Designing a minibinder against the fertility inhibition protein of Escherichia coli

The target is the fertility inhibition protein of Escherichia coli.

Target sequence: MTEQKRPVLTLKRKTEGETPTRSRKTIINVTTPPKWKVKKQKLAEKAAREAELTAKKAQARQALSIYLNLPTLDEAVNTLKPWWPGLFDGDTPRLLACGIRDVLLEDVAQRNIPLSHKKLRRALKAITRSESYLCAMKAGACRYDTEGYVTEHISQEEEVYAAERLDKIRRQNRIKAELQAVLDEQ

Starting binder sequence: GDDDDEEDLEIMRRRMQGAIGGGESEVSSFLTFLHHFFDNNDDDDDDAYDRYQDLVAEFLASLLRRLRSQ

Here is the predicted structure of the unmutated complex.
């Protein structure tokens, strides 16, 4: 209905008027919108789709930020290495002794290290969840304390657990990378 | 215990499924809940952290599928 109130009720134009409505070309001006109105509607529809996509991408970025709330491996190394260089071979984290988190938390208190407990725990989590760390967890590999001494060795059970955890983390990392790539393609 | 952990994960999974099937406001509400949950629960239990991260990964995968279908 182009407008206006029934200026032209097709019923009143009467079926008794043998006007052949089959010729759509002849009555286009009455029943079809002008080209500029159709174009305006298509532009509005395109703008609405673009706005919806933008909103979905914003939600995906927010979800990624929750998932990426840990520091990177490099950030974690830079956070811990100045205070505990014995936990590292160069920039590579060594496999950490059992109970190392409690040892580090106590050392922060003893030495008044300006490092929050939250930042410490998140840095350790970033290290122990890294692919390189989990790949290194092979039976017989050594775990190290803060002074760089070997305290124990990885068991076969720990290797199996690390391999299962690594598979999950690799899947998670692929999902993150694919989603980030989609978000970057604009 | 373990039973409580499984119950919490099932509740979270149900909320995630509702957000996936819901509109923009349900997704935004769920994302706000997750952000608050992770910020307020500085969880020392690595197993619990891993389980929640798997759930978030499922949600990210669903978002990825929706974006690719556009």
């Amino acid at each position: 209905m182009t407008e206006q109130k029934r200026p032209v009720l097709t019923l009143k134009r009467k079926t008794e008027g043998e006007t052949p409505t089959r010729s759509r070309k002849t009555i286009i001006n009455v029943t079809t919108p002008p080209k500029w109105k159709v174009k305006k509607q298509k532009l509005a529809e395109k703008a609405a789709r673009e706005a919806e996509l933008t909103a979905k991408k914003a939600q995906a970025r927010q979800a990624l930020s929750i998932y990426l709330n840990l520091p990177t491996l490099d950030e974690a190394v830079n956070t811990l290495k100045p205070w505990w260089p014995g936990l590292f071979d160069g920039d590579t984290p060594r496999l950490l002794a059992c109970g190392i988190r409690d040892v580090l938390l106590e050392d922060v208190a003893q030495r008044n290290i300006p490092l929050s407990h939250k930042k410490l725990r998140r840095a350790l989590k970033a290290i122990t969840r890294s692919e390189s760390y989990l790949c290194a967890m092979k039976a017989g590999a050594c775990r190290y304390d803060t002074e760089g001494y070997v305290t124990e060795h990885i068991s076969q059970e720990e290797e199996v657990y690390a391999a299962e955890r690594l598979d999950k983390i690799r899947r998670q990392n692929r999902i993150k990378a694919e989603l980030q790539a989609v978000l970057d393609e604009q | 215990g373990d039973d409580d952990d499984e119950e919490d994960l099932e509740i979270m999974r149900r909320r995630m499924q509702g957000a996936i099937g819901g509109g923009e406001s349900e997704v935004s509400s769920f994302l706000t809940f997750l952000h608050h949950f992770f910020d307020n629960n500085d969880d020392d239990d690595d197993d619990a952290y891993d389980r929640y991260q798997d759930l978030v990964a499922e949600f990210l995968a669903s978002l990825l599928r929706r974006l690719r279908s556009q």

All structures and changes in binding described here are computed predictions, not laboratory measurements.

1. The first round changes the binder from D to Y at position 44, D to W at 47, A to V at 57 and L to V at 64. D44 grazes target R101 and K125, D47 hydrogen-bonds to Y161, A57 rests on Y67 and Q172, and L64 lies against E178, L179 and V182. Predicted affinity holds about level, and the starting design remains the reference. Y44 gains a backbone hydrogen bond with target K125 and V57 reaches I175, while W47 loses the Y161 bond and V64 loses V182. Gains and losses may cancel.

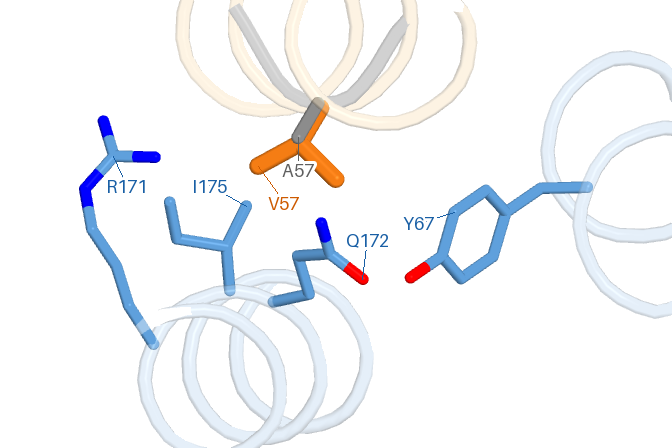
A to V at position 57, with the old side chain gray, the new one orange, and target Y67, R171, Q172 and I175 blue. Each close-up shows one of several predicted models, with close polar atoms joined by dashes; the text goes by what most predictions agree on, which may be fewer bonds.

2. The substitutions are D to A at position 39, in the second helix, and N to Y at 41, in the following loop. D39 brushes target K118, and N41 has no lasting contact. Predicted affinity rises sharply, making this the reference. Y41 settles against target L68, while A39 has no stable partner. The added nonpolar contact may help, as may alanine's preference for helices, but their effects cannot be separated.

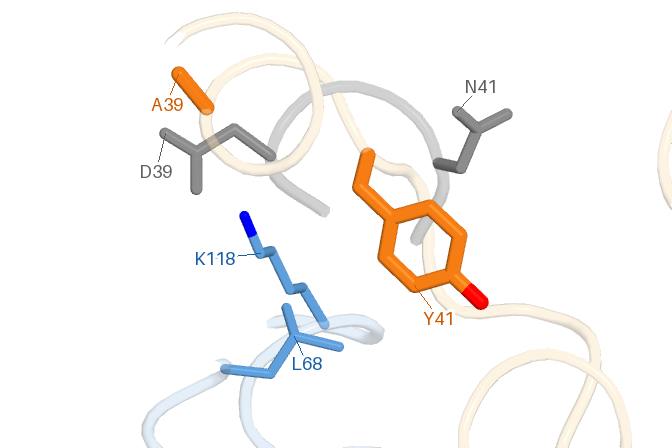
N to Y at position 41 and D to A at 39, with target L68 and K118.

3. In the third helix, L goes to Q at position 64 and R to E at 66. L64 lies against target E178 and L179, and R66 skims K56. A large fall in predicted affinity follows. Q64 hydrogen-bonds to E178 and still meets L179, whereas E66 has no regular contact. Since valine is tolerated in round 1, position 64 may need a nonpolar side chain, though the charge reversal could also be responsible.

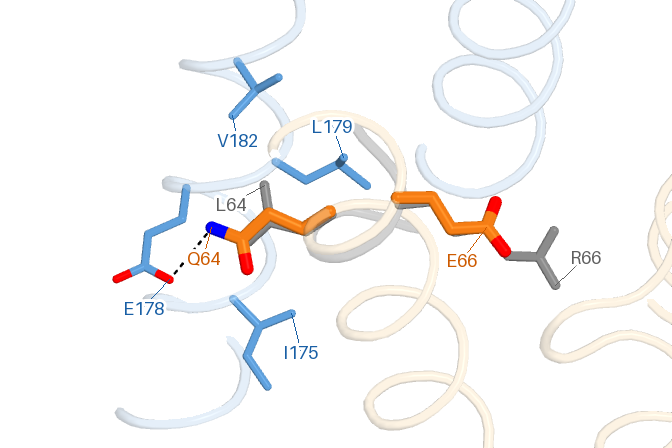
L to Q at position 64 and R to E at 66, with target I175, E178, L179 and V182.

4. The second helix takes S to D at position 28 and H to N at 35. S28 hydrogen-bonds to target Q59, and H35 leans on I66. Predicted affinity is essentially unchanged, so the reference stays. D28 and N35 keep those same interactions, which probably explains the tie.

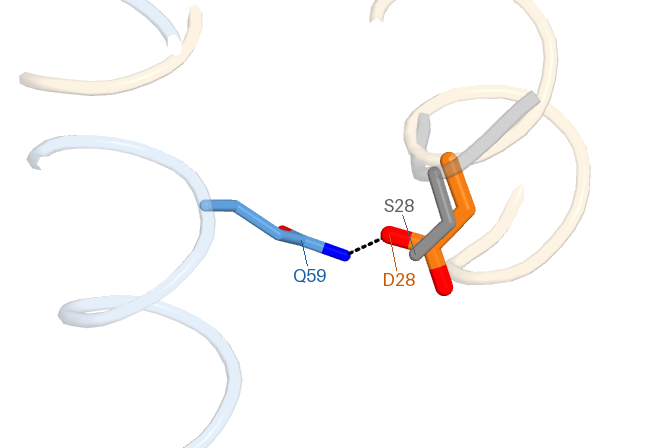
S to D at position 28, with target Q59.

5. This round pairs Y to L at position 52 with A to M at 61, both in the third helix. Y52 has no persistent target contact, and A61 only grazes target R171 and I175. Predicted affinity falls steeply. M61 meets I175, but the binder's S28 and H35 lose their contacts with Q59 and I66. Y52 may support the binder's fold, or methionine may fit poorly; the contacts do not decide.

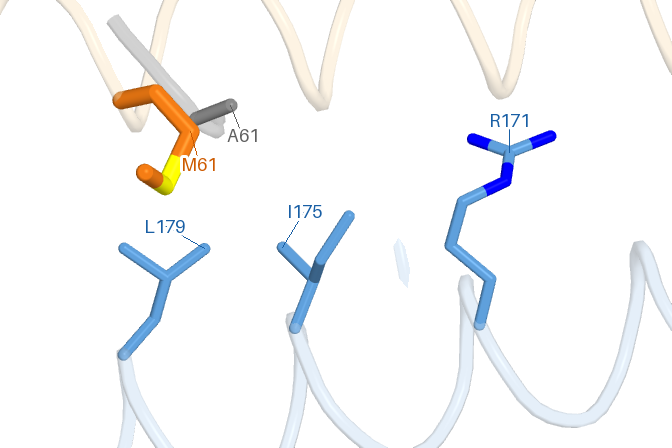
A to M at position 61, with target R171, I175 and L179.

6. The substitutions are E to A at position 10, E to S at 24, Q to M at 53 and A to E at 61. E10 has no target partner, while E24 makes a backbone hydrogen bond with target Q59 but sits near the like-charged E52. Q53 hydrogen-bonds to target Y67 and the L68 backbone, and A61 skims R171 and I175. Predicted affinity rises slightly, and all four are carried forward. S24 adds a hydrogen bond to Q59, M53 lies against Y67 with a backbone bond to Q172, and E61 rests on I175 and forms a salt bridge with R171. Better charge matching is a plausible contributor, though no substitution is isolated.

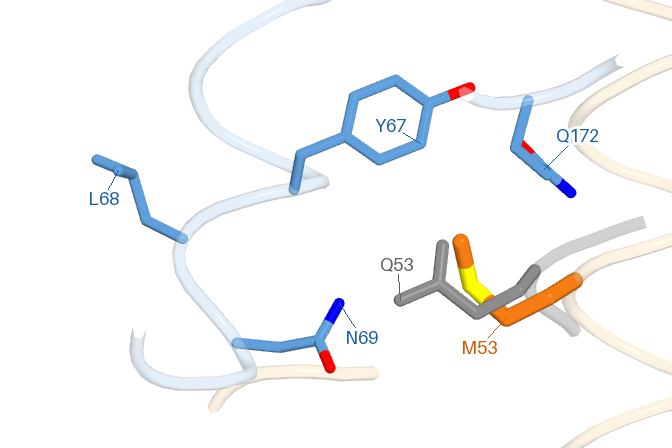
Q to M at position 53, with target Y67, L68, N69 and Q172.

7. Next come Q to E at position 17, in the first helix, and H to N at 35. Q17 makes no sustained contact, and H35 now hydrogen-bonds to target S65. The pair brings a large fall in predicted affinity. N35 keeps the S65 bond, but binder S24 loses its bonds to Q59 and F38 leaves I66. The contacts at the substituted positions do not explain the loss.

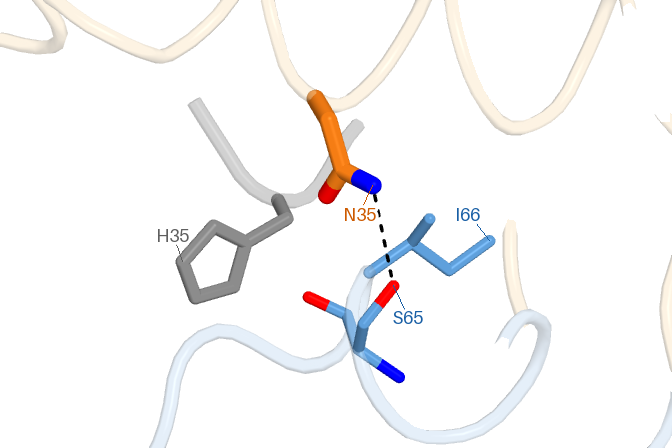
H to N at position 35, with target S65 and I66.

8. This round combines T to S at position 32, H to N at 35, D to S at 43 and L to N at 60. T32 and H35 hydrogen-bond to target Q62 and S65 respectively, D43 brushes K125, and L60 nestles against Y67 and I175. Predicted affinity falls sharply. The binder shifts on the target, S32 and N35 lose their partners, and N60 hydrogen-bonds to Y67 and the A63 backbone. A polar amide in a hydrophobic patch is a likely cause, since its new bonds may not repay the cost of shedding water.

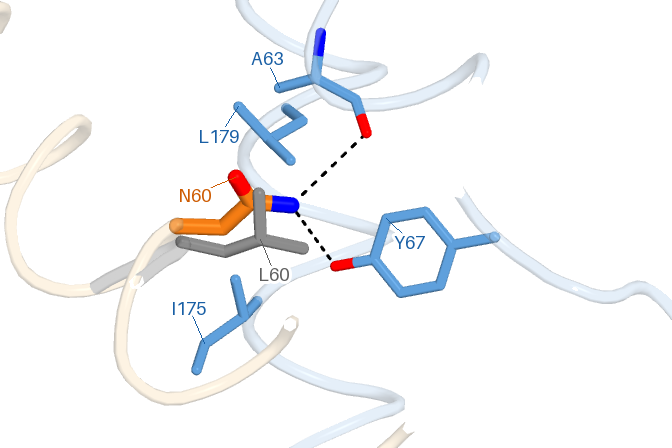
L to N at position 60, with target A63, Y67, I175 and L179.

9. S to D at position 28 and H to N at 35 return, now on a reference where S28 bonds to target Q62 and H35 to S65. Predicted affinity hardly moves, and neither is kept. D28 bonds to Q59 and N35 leans on I66, so neighboring target residues appear to compensate for the lost partners.

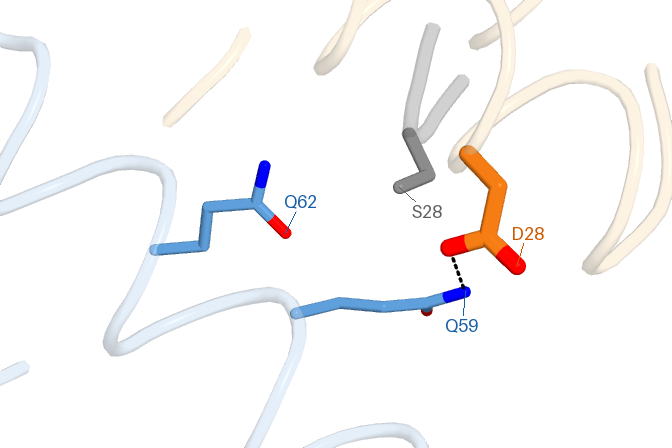
S to D at position 28, with target Q59 and Q62.

10. S to D at position 28 is joined by T to S at 32. Both old residues hydrogen-bond to target Q62. There is no appreciable change in predicted affinity, and the reference stands. D28 turns to Q59 while S32 keeps Q62, suggesting that threonine's methyl group matters little.

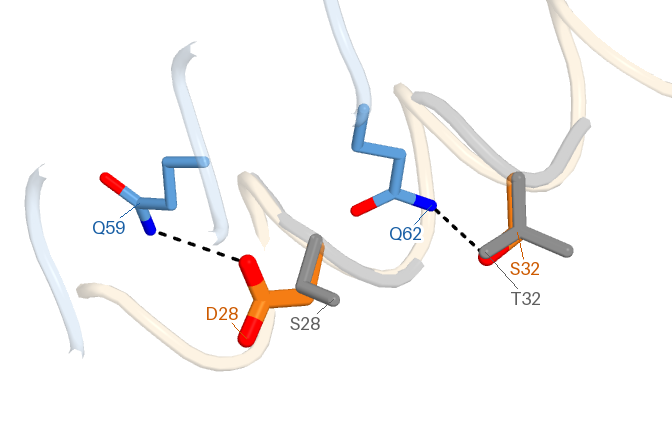
S to D at position 28 and T to S at 32, with target Q59 and Q62.

11. The binder takes T to Y at position 32 and L to E at 63. T32 bonds to target Q62, and L63, in the third helix, lightly touches target Q59 and A63. Predicted affinity falls a long way. Y32 only grazes Q62, E63 stays marginal, and binder S24 loses its bonds to Q59. The bulky ring or the new charge may disturb how the helices sit.

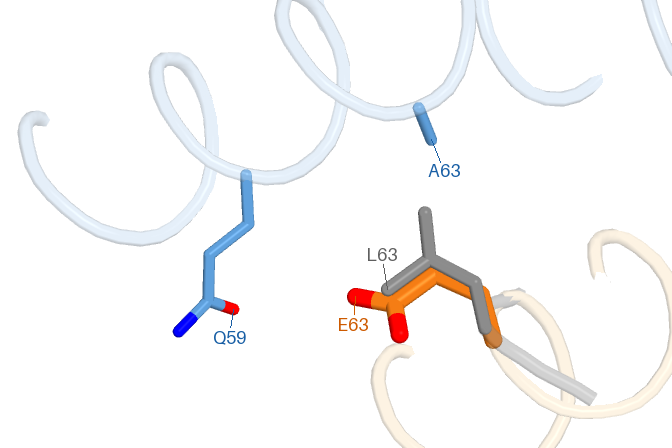
L to E at position 63, with target Q59 and A63.

12. The substitutions are D to A at position 8, I to E at 11, H to D at 36 and Y to D at 41. Only Y41 engages the target, through a backbone hydrogen bond with R122. Predicted affinity stays about the same, and none is retained. D41 preserves that bond, so the aromatic ring seems dispensable in this setting.

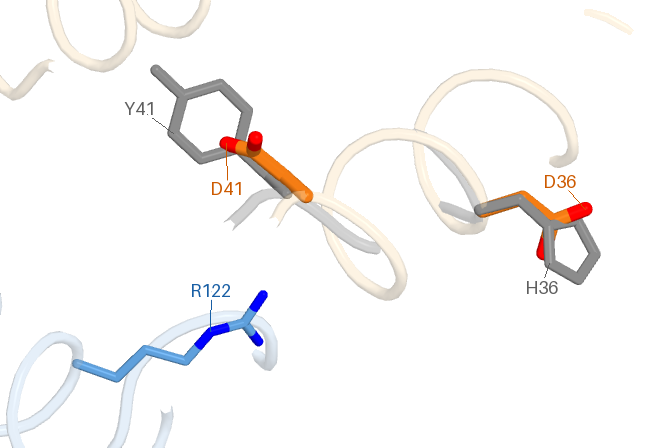
Y to D at position 41 and H to D at 36, with target R122.

13. The second helix receives S to D at position 24 and T to D at 32, replacing hydrogen-bond partners of target Q59 and Q62. Predicted affinity is roughly steady, leaving the reference in place. Each aspartate makes only glancing contact, which suggests that the original bonds are not essential.

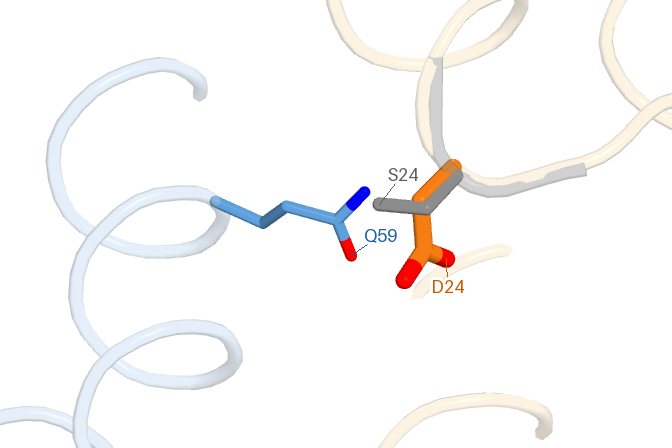
S to D at position 24, with target Q59.

14. S goes to N at position 28 and D to S at 43. S28 bonds to target Q62, and D43, in the loop, skims K125. A slight rise in predicted affinity makes this the reference. N28 bonds to Q59, and S43 remains peripheral. Aspartate at 28 also reaches Q59 with no gain, so the change of partner alone does not explain the result.

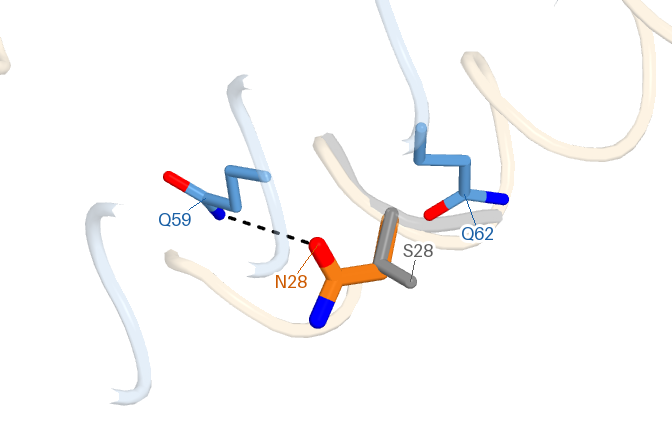
S to N at position 28, with target Q59 and Q62.

15. This round brings D to E at position 4, G to E at 18, H to N at 35 and E to Q at 58. D4 and G18 lack stable contacts, H35 bonds to target S65, and E58 brushes R171. Predicted affinity falls. N35 moves onto I66, while binder T32 loses its bond to Q62 and F38 loses N69 and R122. A less favorable seating of the second helix may be responsible.

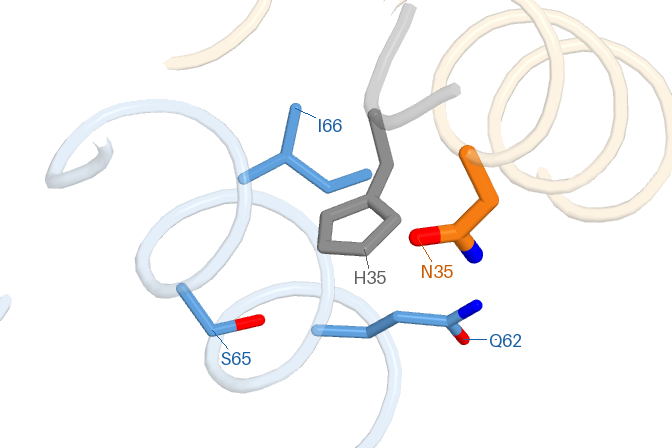
H to N at position 35, with target Q62, S65 and I66.

16. The substitutions are A to E at position 39 and Y to A at 41. A39 makes backbone hydrogen bonds with target K118 and R122, as Y41 does with R122. The result is a fall in predicted affinity. E39 forms a salt bridge with K118, but those backbone bonds disappear and A41 has no partner. The charge pair apparently cannot replace the backbone anchoring.

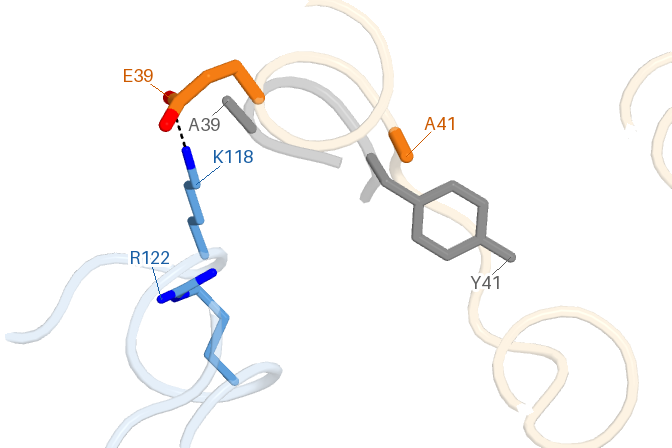
A to E at position 39 and Y to A at 41, with target K118 and R122.

The best design comes from round 14 and also carries the substitutions of rounds 2 and 6. Its modelled interface is confident, and its predicted affinity is far above that of the start.

Final binder sequence: GDDDDEEDLAIMRRRMQGAIGGGSSEVNSFLTFLHHFFANYDSDDDDAYDRYMDLVAEFLESLLRRLRSQ

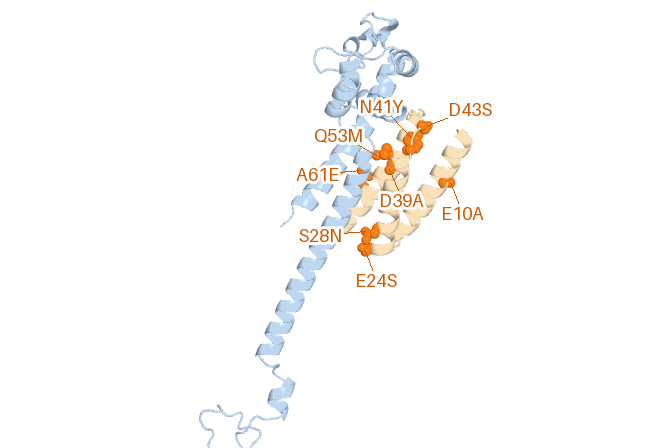
The final complex, with the target pale blue, the binder pale orange and side chains that differ from the start as orange spheres.

The predictions favor a binder that covers the target's hydrophobic patches and meets its basic residues with acids. Binder L31, L34 and F38 cover target A63 and I66, while M53, L60 and L64 cover Y67, I175 and L179, and Y49 rests on L70. Binder D42, D44, D46, D50, D54 and E61 form salt bridges across target R101, R121, K125, R129, R165, K168 and R171. Many of these positions are never varied, so their role rests on modelled contacts alone.

The largest predicted gain comes with A39 and Y41 together, both of which end up in backbone hydrogen bonds with target R122. Small polar residues suit binder positions 24, 28 and 32, facing target Q59 and Q62. Histidine is the safer choice at 35, where asparagine breaks even only alongside D28. The predictions argue against polar replacements for the leucines at 60, 63 and 64, and for caution with tyrosine at 32 or with L52 and M61 together, although each warning comes from substitutions made in combination.